The surface covered by this 65-residue minibinder lay on a STAS/SEC14 domain-containing protein from Cytophagales, where neighbouring loops and the ends of helices presented aromatic and aliphatic side chains, exposed backbone and several charges. All structures and binding outcomes described here came from computation, and none was measured.

Target sequence: MIQFQNEFVTAELTNDSTAILLTWKGFIPSASYRDALDKSLEIAKKHKIKNWVSDIRLMKVLGIKDQEWAGTEWVTKAVSSGCYRKQGVIMSEDVFGQASAKNILISVQNQQIEIQNFTKLEEAKKWLS

Starting binder sequence: MKKSEKEVKKILKEYIMALAKEQGYPDSVLKEYSSIDNVEELINAFRSLSGDEDETEETIEKILN

The predicted pose of the binder on its target:
């Protein structure tokens, strides 16, 4: 169930509405990136979701300021809301996406969040079920 | 009076390459930036690396004109 979509991101709920899936692609302007994460958190709050998957296989590089914002300000909000507890990451075949995800994941290691990397979407879905 | 598409691409790539190097990205990443041949995608890459500040948009306007 697609919740919102633009040329950079698709946010959708899994069939059982227990997880939110973000599929990213391309070079994502900073404003679009931050807006997408904030909108996704509001959707997660509405549906009482705490399980997330980020598919970054087609994502290009994300600027360092956005990586820092995501891993600090956004993650803090999301964890405090009770709507961010498990994060699956589907690894990018692009070096850019992998580097960006690594920086964000380092920032969240000390919080009570389960994080796991996958190469296939179906593996991430099984892990969350 | 306005810059050609070829000149715009060149200038955008120069800004992107400088920012990517400043942020410490490896040569493999720099190669992917240099392979972009579409002005709109170059603008998106620039916006992604430099943020959404007013300075970013002023620089883009200056490059395009």
């Amino acid at each position: 169930m697609i919740q919102f979509q633009n040329e950079f991101v698709t946010a959708e709920l899994t069939n059982d509405s227990t997880a939110i899936l973000l599929t990213w692609k391309g070079f994502i302007p900073s404003a679009s990136y931050r807006d997408a994460l904030d909108k996704s958190l509001e959707i997660a709050k509405k549906h009482k979701i705490k399980n997330w998957v980020s598919d970054i296989r087609l994502m290009k590089v994300l600027g360092i300021k956005d990586q820092e914002w995501a891993g600090t300000e956004w993650v803090t909000k999301a964890v405090s809301s009770g709507c961010y507890r498990k994060q699956g990451v589907i690894m990018s075949e692009d070096v850019f996406g992998q580097a960006s995800a690594k920086n964000i994941l380092i920032s969240v290691q000390n919080q009570q969040i389960e994080i796991q990397n996958f190469t296939k979407l179906e593996e991430a879905k099984k892990w969350l079920s | 009076m306005k810059k050609s598409e070829k000149e715009v691409k060149k200038i955008l790539k120069e800004y992107i390459m400088a920012l990517a190097k400043e942020q410490g990205y490896p040569d493999s990443v720099l190669k992917e930036y240099s392979s972009i041949d579409n002005v709109e995608e170059l603008i998106n890459a620039f916006r992604s690396l430099s943020g959404d500040e007013d300075e970013t948009e002023e620089t883009i306007e200056k490059i395009l004109n």

In the starting model, binder Y33, I36, E41 and A45 gathered around target F27. Binder Q23, Y25 and S48 hydrogen-bonded to the backbone of the target's V61–I64 stretch, while binder V29, E32 and Y33 lay against target F96. Each step edited the best design so far and was compared with it.

Step 1 made the edit A45→F in binder helix 3, where alanine had packed on target F27. Predicted binding was stronger, and the edit was kept. The new ring also lay against F27, probably covering more of it. Binder Y33 gained packing on target K60 and hydrogen bonds to D94 and the V61 backbone, although binder Q23 lost its hold on target I64, and binder Y25 its bond to target Q67.

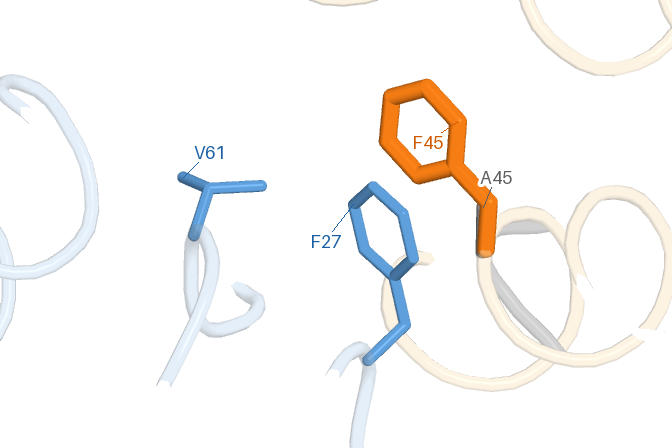
A45→F with target F27 and V61; in the close-ups, the old side chain is gray, the new one orange and target residues blue. In every panel, a dashed line is a polar contact in that particular model; the discussion ignores those that don't recur across predictions.

Step 2 introduced E41→D in helix 3, shortening a side chain that had rested on target F27. The edit was expected to reduce affinity. Aspartate hardly reached the ring, suggesting that glutamate's extra methylene had mattered, and new packing of binder Y33 on target F96 did not compensate.

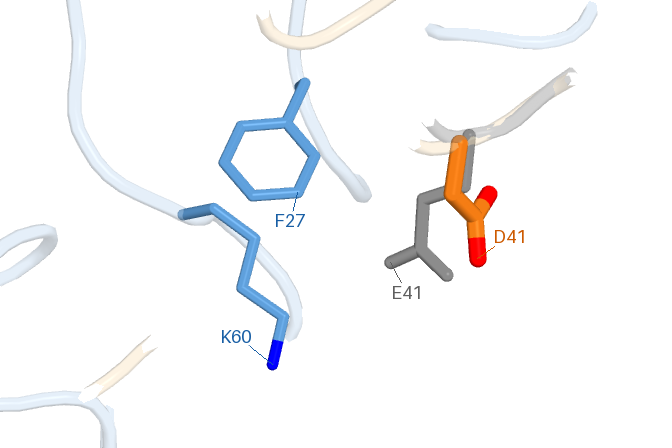
E41→D with target F27 and K60.

In step 3, Y25→E replaced a binder loop tyrosine that had packed on target I64 and hydrogen-bonded to the backbone of L62 and I64. This was predicted to destabilize the complex severely, and no reliable binding arrangement emerged. In this version of the binder, the loop may have depended on the ring's packing and reach.

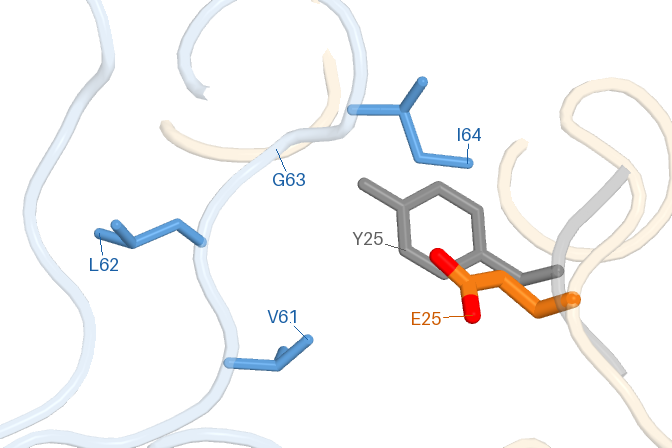
Y25→E, laid onto the earlier design's pose, with target V61, L62, G63 and I64.

Step 4 combined E32→P, E41→Q, N44→L and S50→D. Binder E32 had touched target F96 near the like-charged D94, E41 and N44 had packed on target F27 and F8 respectively, and S50 had grazed target S30. The variant underperformed badly in silico and could not be placed with confidence. Proline may have disrupted helix 2, but no single edit could be blamed.

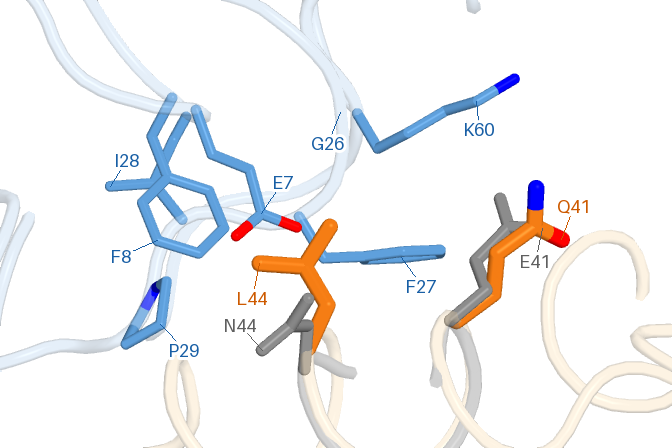
N44→L and E41→Q, laid onto the earlier design's pose, with target E7, F8, F27, P29 and K60.

Step 5 tested Y33→D in helix 2. The tyrosine had packed on target F27, K60, V61 and D94, and hydrogen-bonded to D94 and the V61 backbone. Predicted binding was far weaker, with no dependable pose. Aspartate probably suited the site poorly because it put a negative charge beside hydrophobic groups and an acidic target residue.

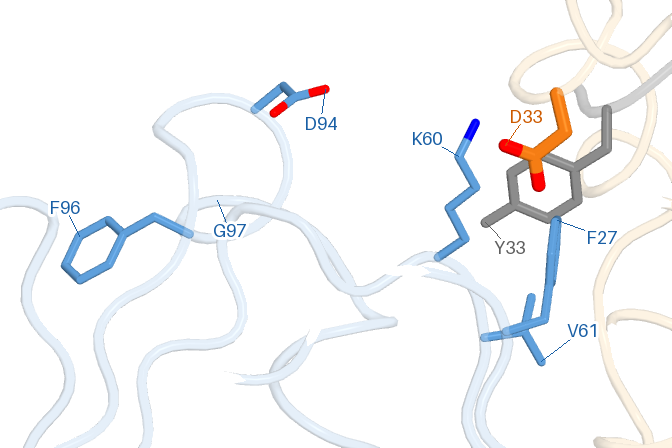
Y33→D with target F27, K60, V61 and D94.

Step 6 made S48→N in helix 3, at a residue whose backbone had hydrogen-bonded to that of target G63. The edit was predicted to be very harmful, leaving the binder's position uncertain. A backbone bond alone did not explain this, but the close approach of the chains may have left little room for a larger side chain.

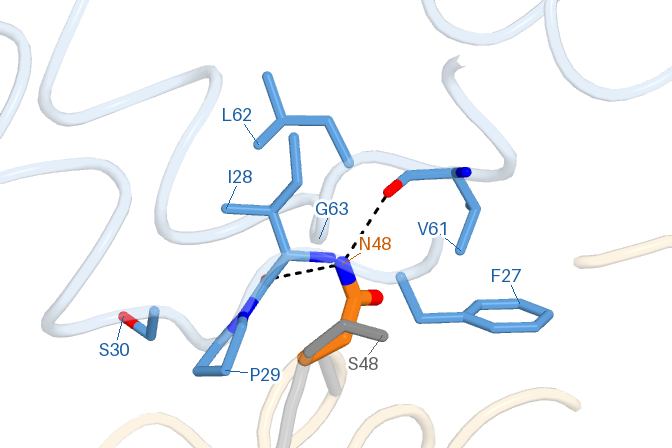
S48→N with target I28, V61, L62 and G63.

Step 7 brought together Y33→L, E41→A, N44→D and F45→M. Binder Y33, E41 and F45 had all contacted target F27, Y33 had also engaged K60, V61 and D94, and N44 had touched target F8. The set was expected to reduce affinity sharply and gave no trustworthy pose. Stripping the aromatic cover from F27 was a plausible cause, though the edits were not separated.

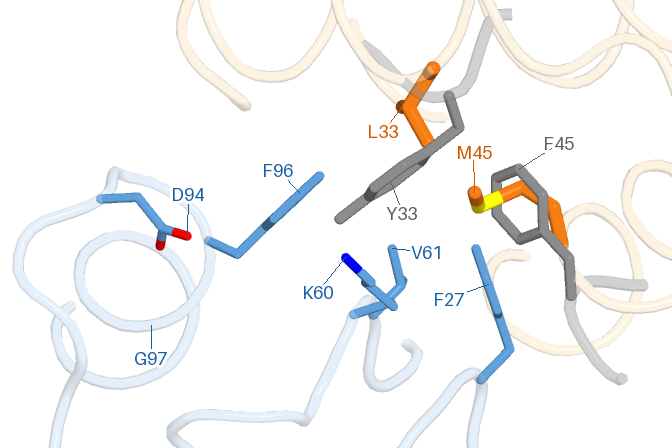
Y33→L and F45→M with target F27, K60, V61 and D94.

In step 8, Y33→G removed the side chain that had spanned target F27, K60, V61 and D94. The variant underperformed in silico. Glycine made only marginal contact with target F96, while binder N44 and S48 gained packing on target P29 and I28. The loss was milder than with aspartate, suggesting that a gap here was easier to tolerate than a negative charge.

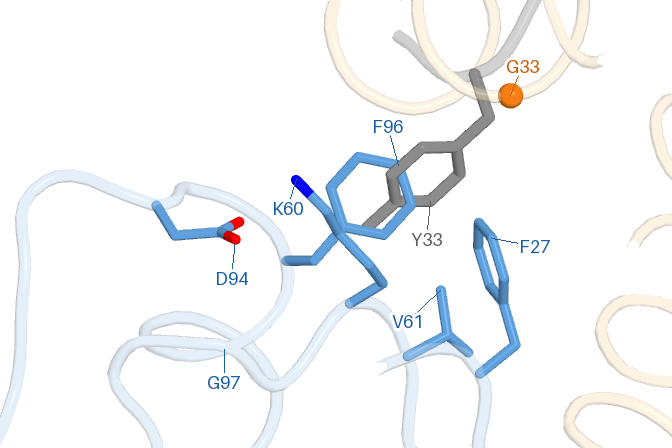
Y33→G with target F27, K60, V61 and F96.

Step 9 changed the helix 3 residue lying on target F27 with F45→T. Predicted binding fell steeply, and no convincing pose was found. Smaller size was unlikely to be the whole reason, since alanine had served in the starting design. Threonine's hydroxyl and β-branching may have suited neither the hydrophobic contact nor the helix.

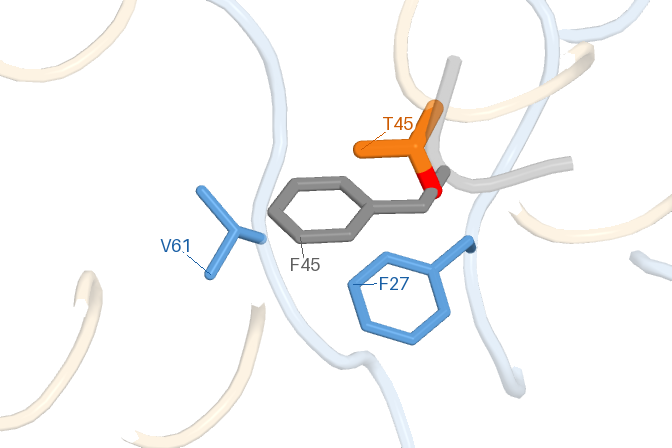
F45→T with target F27 and V61.

Step 10 combined Y25→E, E32→I, F45→A and S50→E. Binder Y25 had held target L62 and I64, E32 had sat on target F96 near D94, F45 had packed on target F27, and S50 had only brushed target S30. Together the edits were predicted to stabilize the complex, and all were carried forward, undoing step 1.

Binder E25 packed on target G63 and I64 and hydrogen-bonded to the I64 backbone. Binder I32 covered target F27 and V61, A45 still touched F27, and binder E50 formed a salt bridge with target R34 while packing on K65. Elsewhere, binder Q23 met target K65 and binder E41 paired with target K60, whereas binder Y33 lost its hydrogen bonds and K60 contact. Added hydrophobic cover and better charge pairing probably contributed, but no edit could be credited alone. Y25→E had been very harmful by itself in step 3, so its effect apparently depended on the accompanying edits.

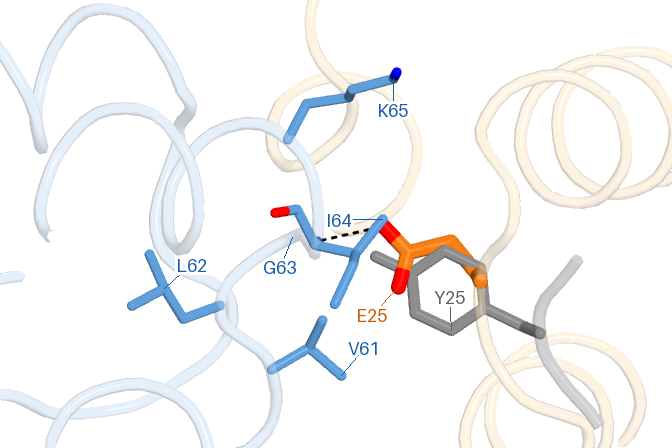
Y25→E with target G63, I64 and K65.

Step 11 made S28→E in helix 2, at a position without a persistent target contact. The edit was predicted to be harmless but brought no gain, and was not kept. Glutamate likewise found no lasting partner.

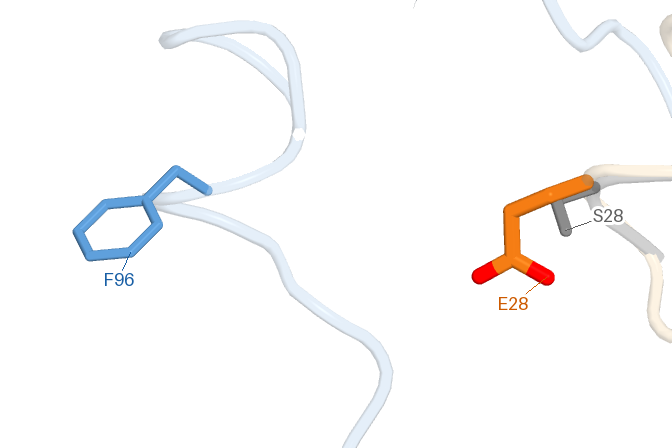
S28→E with target F96.

In step 12, Y33→F removed the hydroxyl from the ring that packed on target F27 and V61. This was expected to enhance affinity, and the variant became the best design so far. Phenylalanine retained the same packing. The hydroxyl had lost its bonds to the target in step 10, so deleting it probably spared the cost of burying an unpaired polar group.

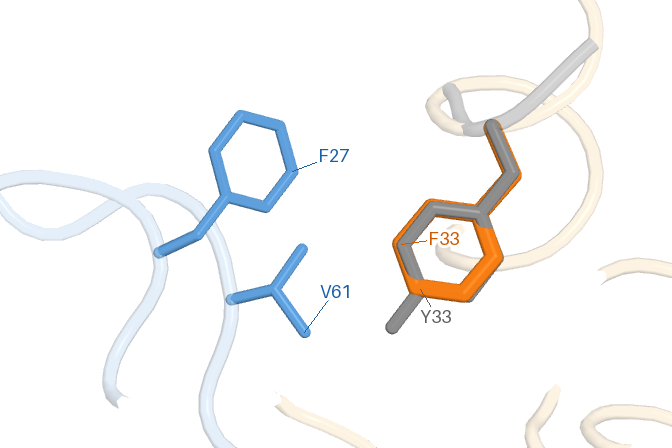
Y33→F with target F27 and V61.

Step 13 applied Q23→E, F33→V, I36→Y and E50→Q. Binder Q23 and E50 had touched target K65, E50 had also paired with target R34, and F33 and I36 had packed on target F27, with F33 reaching V61 too. The combination was predicted to destabilize the complex greatly, leaving no credible pose. It reshaped the hydrophobic cluster and removed a salt-bridging charge at once, and either could have contributed.

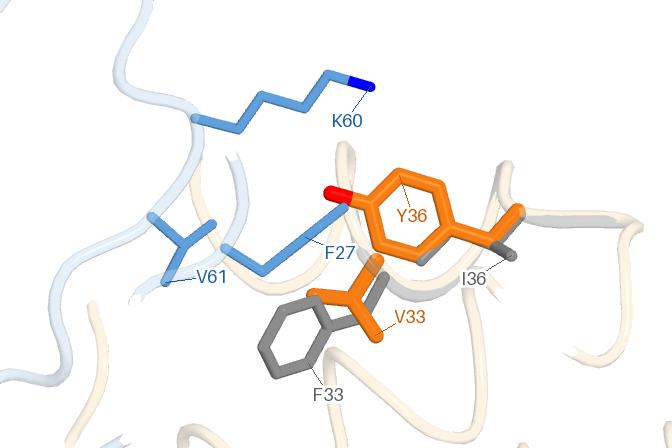
I36→Y and F33→V, laid onto the earlier design's pose, with target F27, K60 and V61.

Step 14 introduced E57→D in helix 4, where glutamate had made no sustained contact with the target. Predicted binding was essentially unchanged, and the edit was set aside. Aspartate stayed clear of the target too, and binder E53 lost its packing on target A31 at no evident cost.

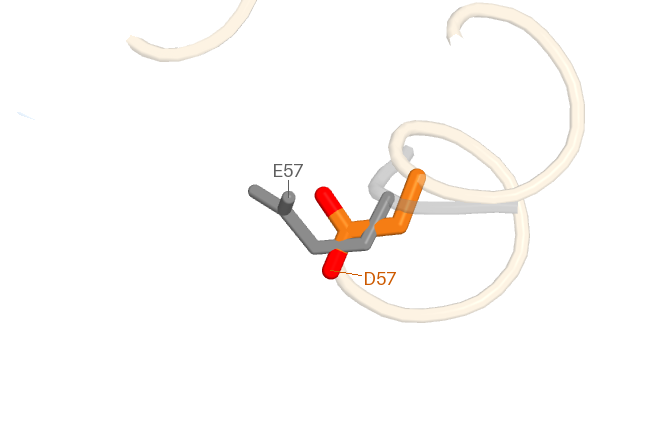
E57→D, with no target residue close enough to be drawn.

Step 15 shortened the helix 1 residue that packed on target K65, through Q23→N. Predicted binding was weaker. Asparagine still touched K65, but the salt bridge between binder E50 and target R34 disappeared. Since E50 also leaned on K65, the shorter side chain may have disturbed that shared corner.

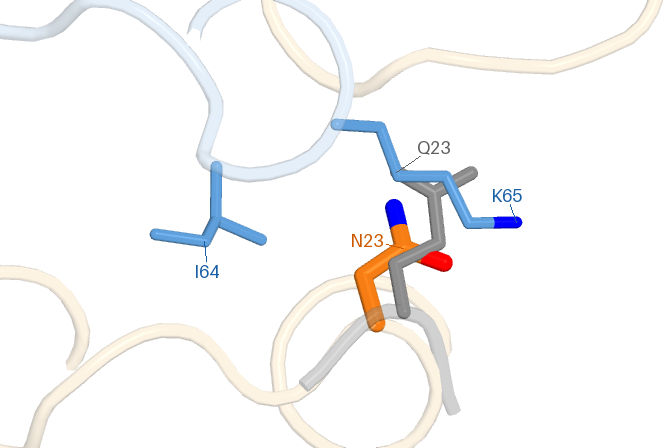
Q23→N with target I64 and K65.

Step 16 joined G24→W, E25→L, E41→D and E53→F. Binder G24 had skimmed target I64, E25 had held target G63 and I64, E41 had paired with target K60, and E53 had rested on target A31. The variant fell far behind in silico, with no well-defined pose. Leucine could not offer side-chain hydrogen bonds and tryptophan may have strained the loop, but individual effects remained unknown.

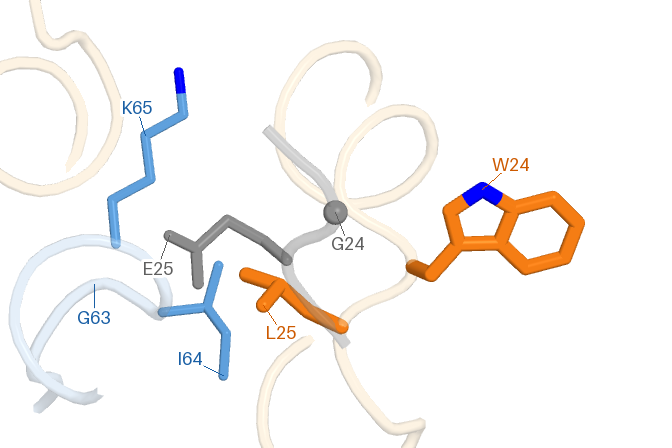
E25→L and G24→W with target G63, I64 and K65.

In step 17, R47→M altered a helix 3 residue whose backbone had hydrogen-bonded to that of target S30. The edit was predicted to be harmful. Methionine preserved that bond, but binder E50 again lost its salt bridge with target R34. Arginine may have helped to position the nearby glutamate, although the contacts did not establish this.

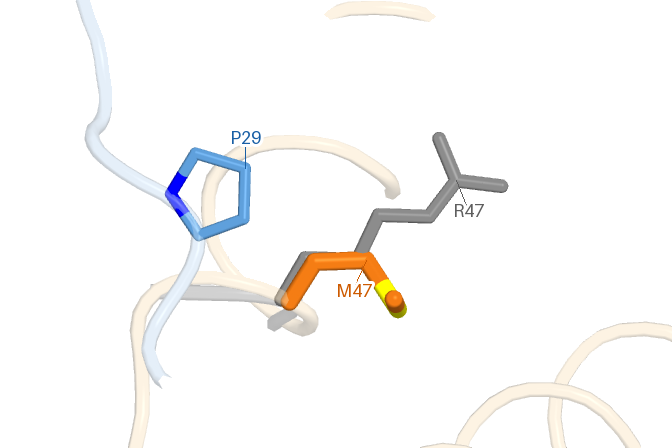
R47→M with target P29.

Step 18 made K21→R in helix 1, where lysine had no stable target partner. No real change in affinity was expected, and the edit was not retained. Arginine kept the charge without engaging the target, and the contact between binder E53 and target A31 again proved dispensable in the model.

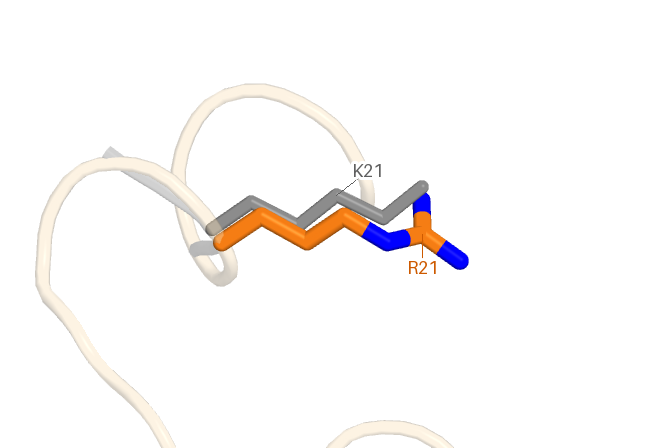
K21→R, with no target residue close enough to be drawn.

Step 19 tested E25→G in the binder loop that packed on target G63 and I64 and hydrogen-bonded to the I64 backbone. Predicted binding was much weaker, and the binder could no longer be reliably placed. Glycine offered no side chain for these contacts and, following binder G24, probably made the loop too flexible.

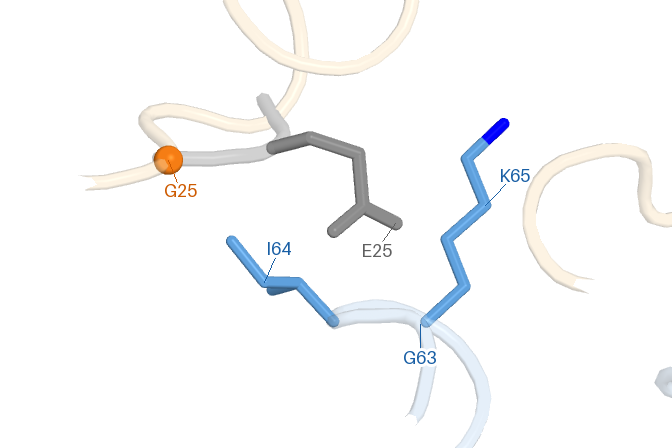
E25→G with target G63, I64 and K65.

The best design overall was that of step 12, which carried Y25→E, E32→I, Y33→F and S50→E. It far outperformed the starting design in silico, and its interface was predicted with confidence.

Final binder sequence: MKKSEKEVKKILKEYIMALAKEQGEPDSVLKIFSSIDNVEELINAFRSLEGDEDETEETIEKILN

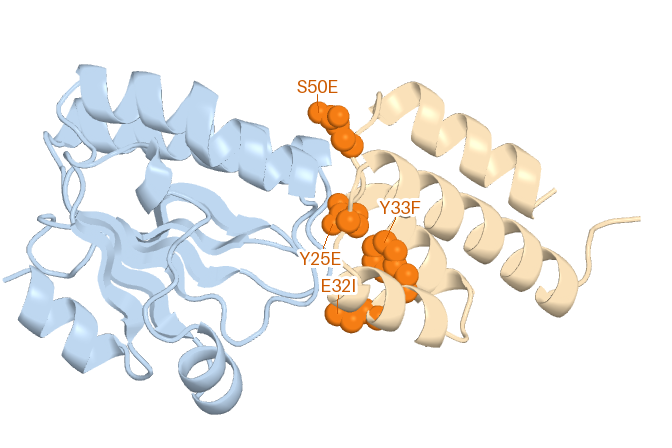
The whole final complex, with the target pale blue, the binder pale orange and side chains that differ from the start as orange spheres.

The predictions favored, above all, hydrophobic cover for target F27 and V61. Binder I32 and F33 spanned that patch, supported by V29 on V61 and by I36, N44 and A45 on F27. Position 33 did best with an aromatic ring, preferably phenylalanine once the tyrosine hydroxyl had no partner, and position 45 accepted alanine or phenylalanine depending on its surroundings. Around this core, the models favored glutamates at binder 41 and 50, facing target K60 and R34, and a side chain at binder 25 able to pack on target I64 and hydrogen-bond to its backbone. They also favored keeping binder Q23, R47 and S48.

The predictions argued against aspartate or glycine at binder 33, threonine at 45, asparagine at 48, glycine at 25, and shortened side chains at 23 or 41. Glutamate at 25 was favored only with its accompanying edits, and edits at binder 21, 28 and 57, which made no lasting contact with the target, offered no predicted benefit.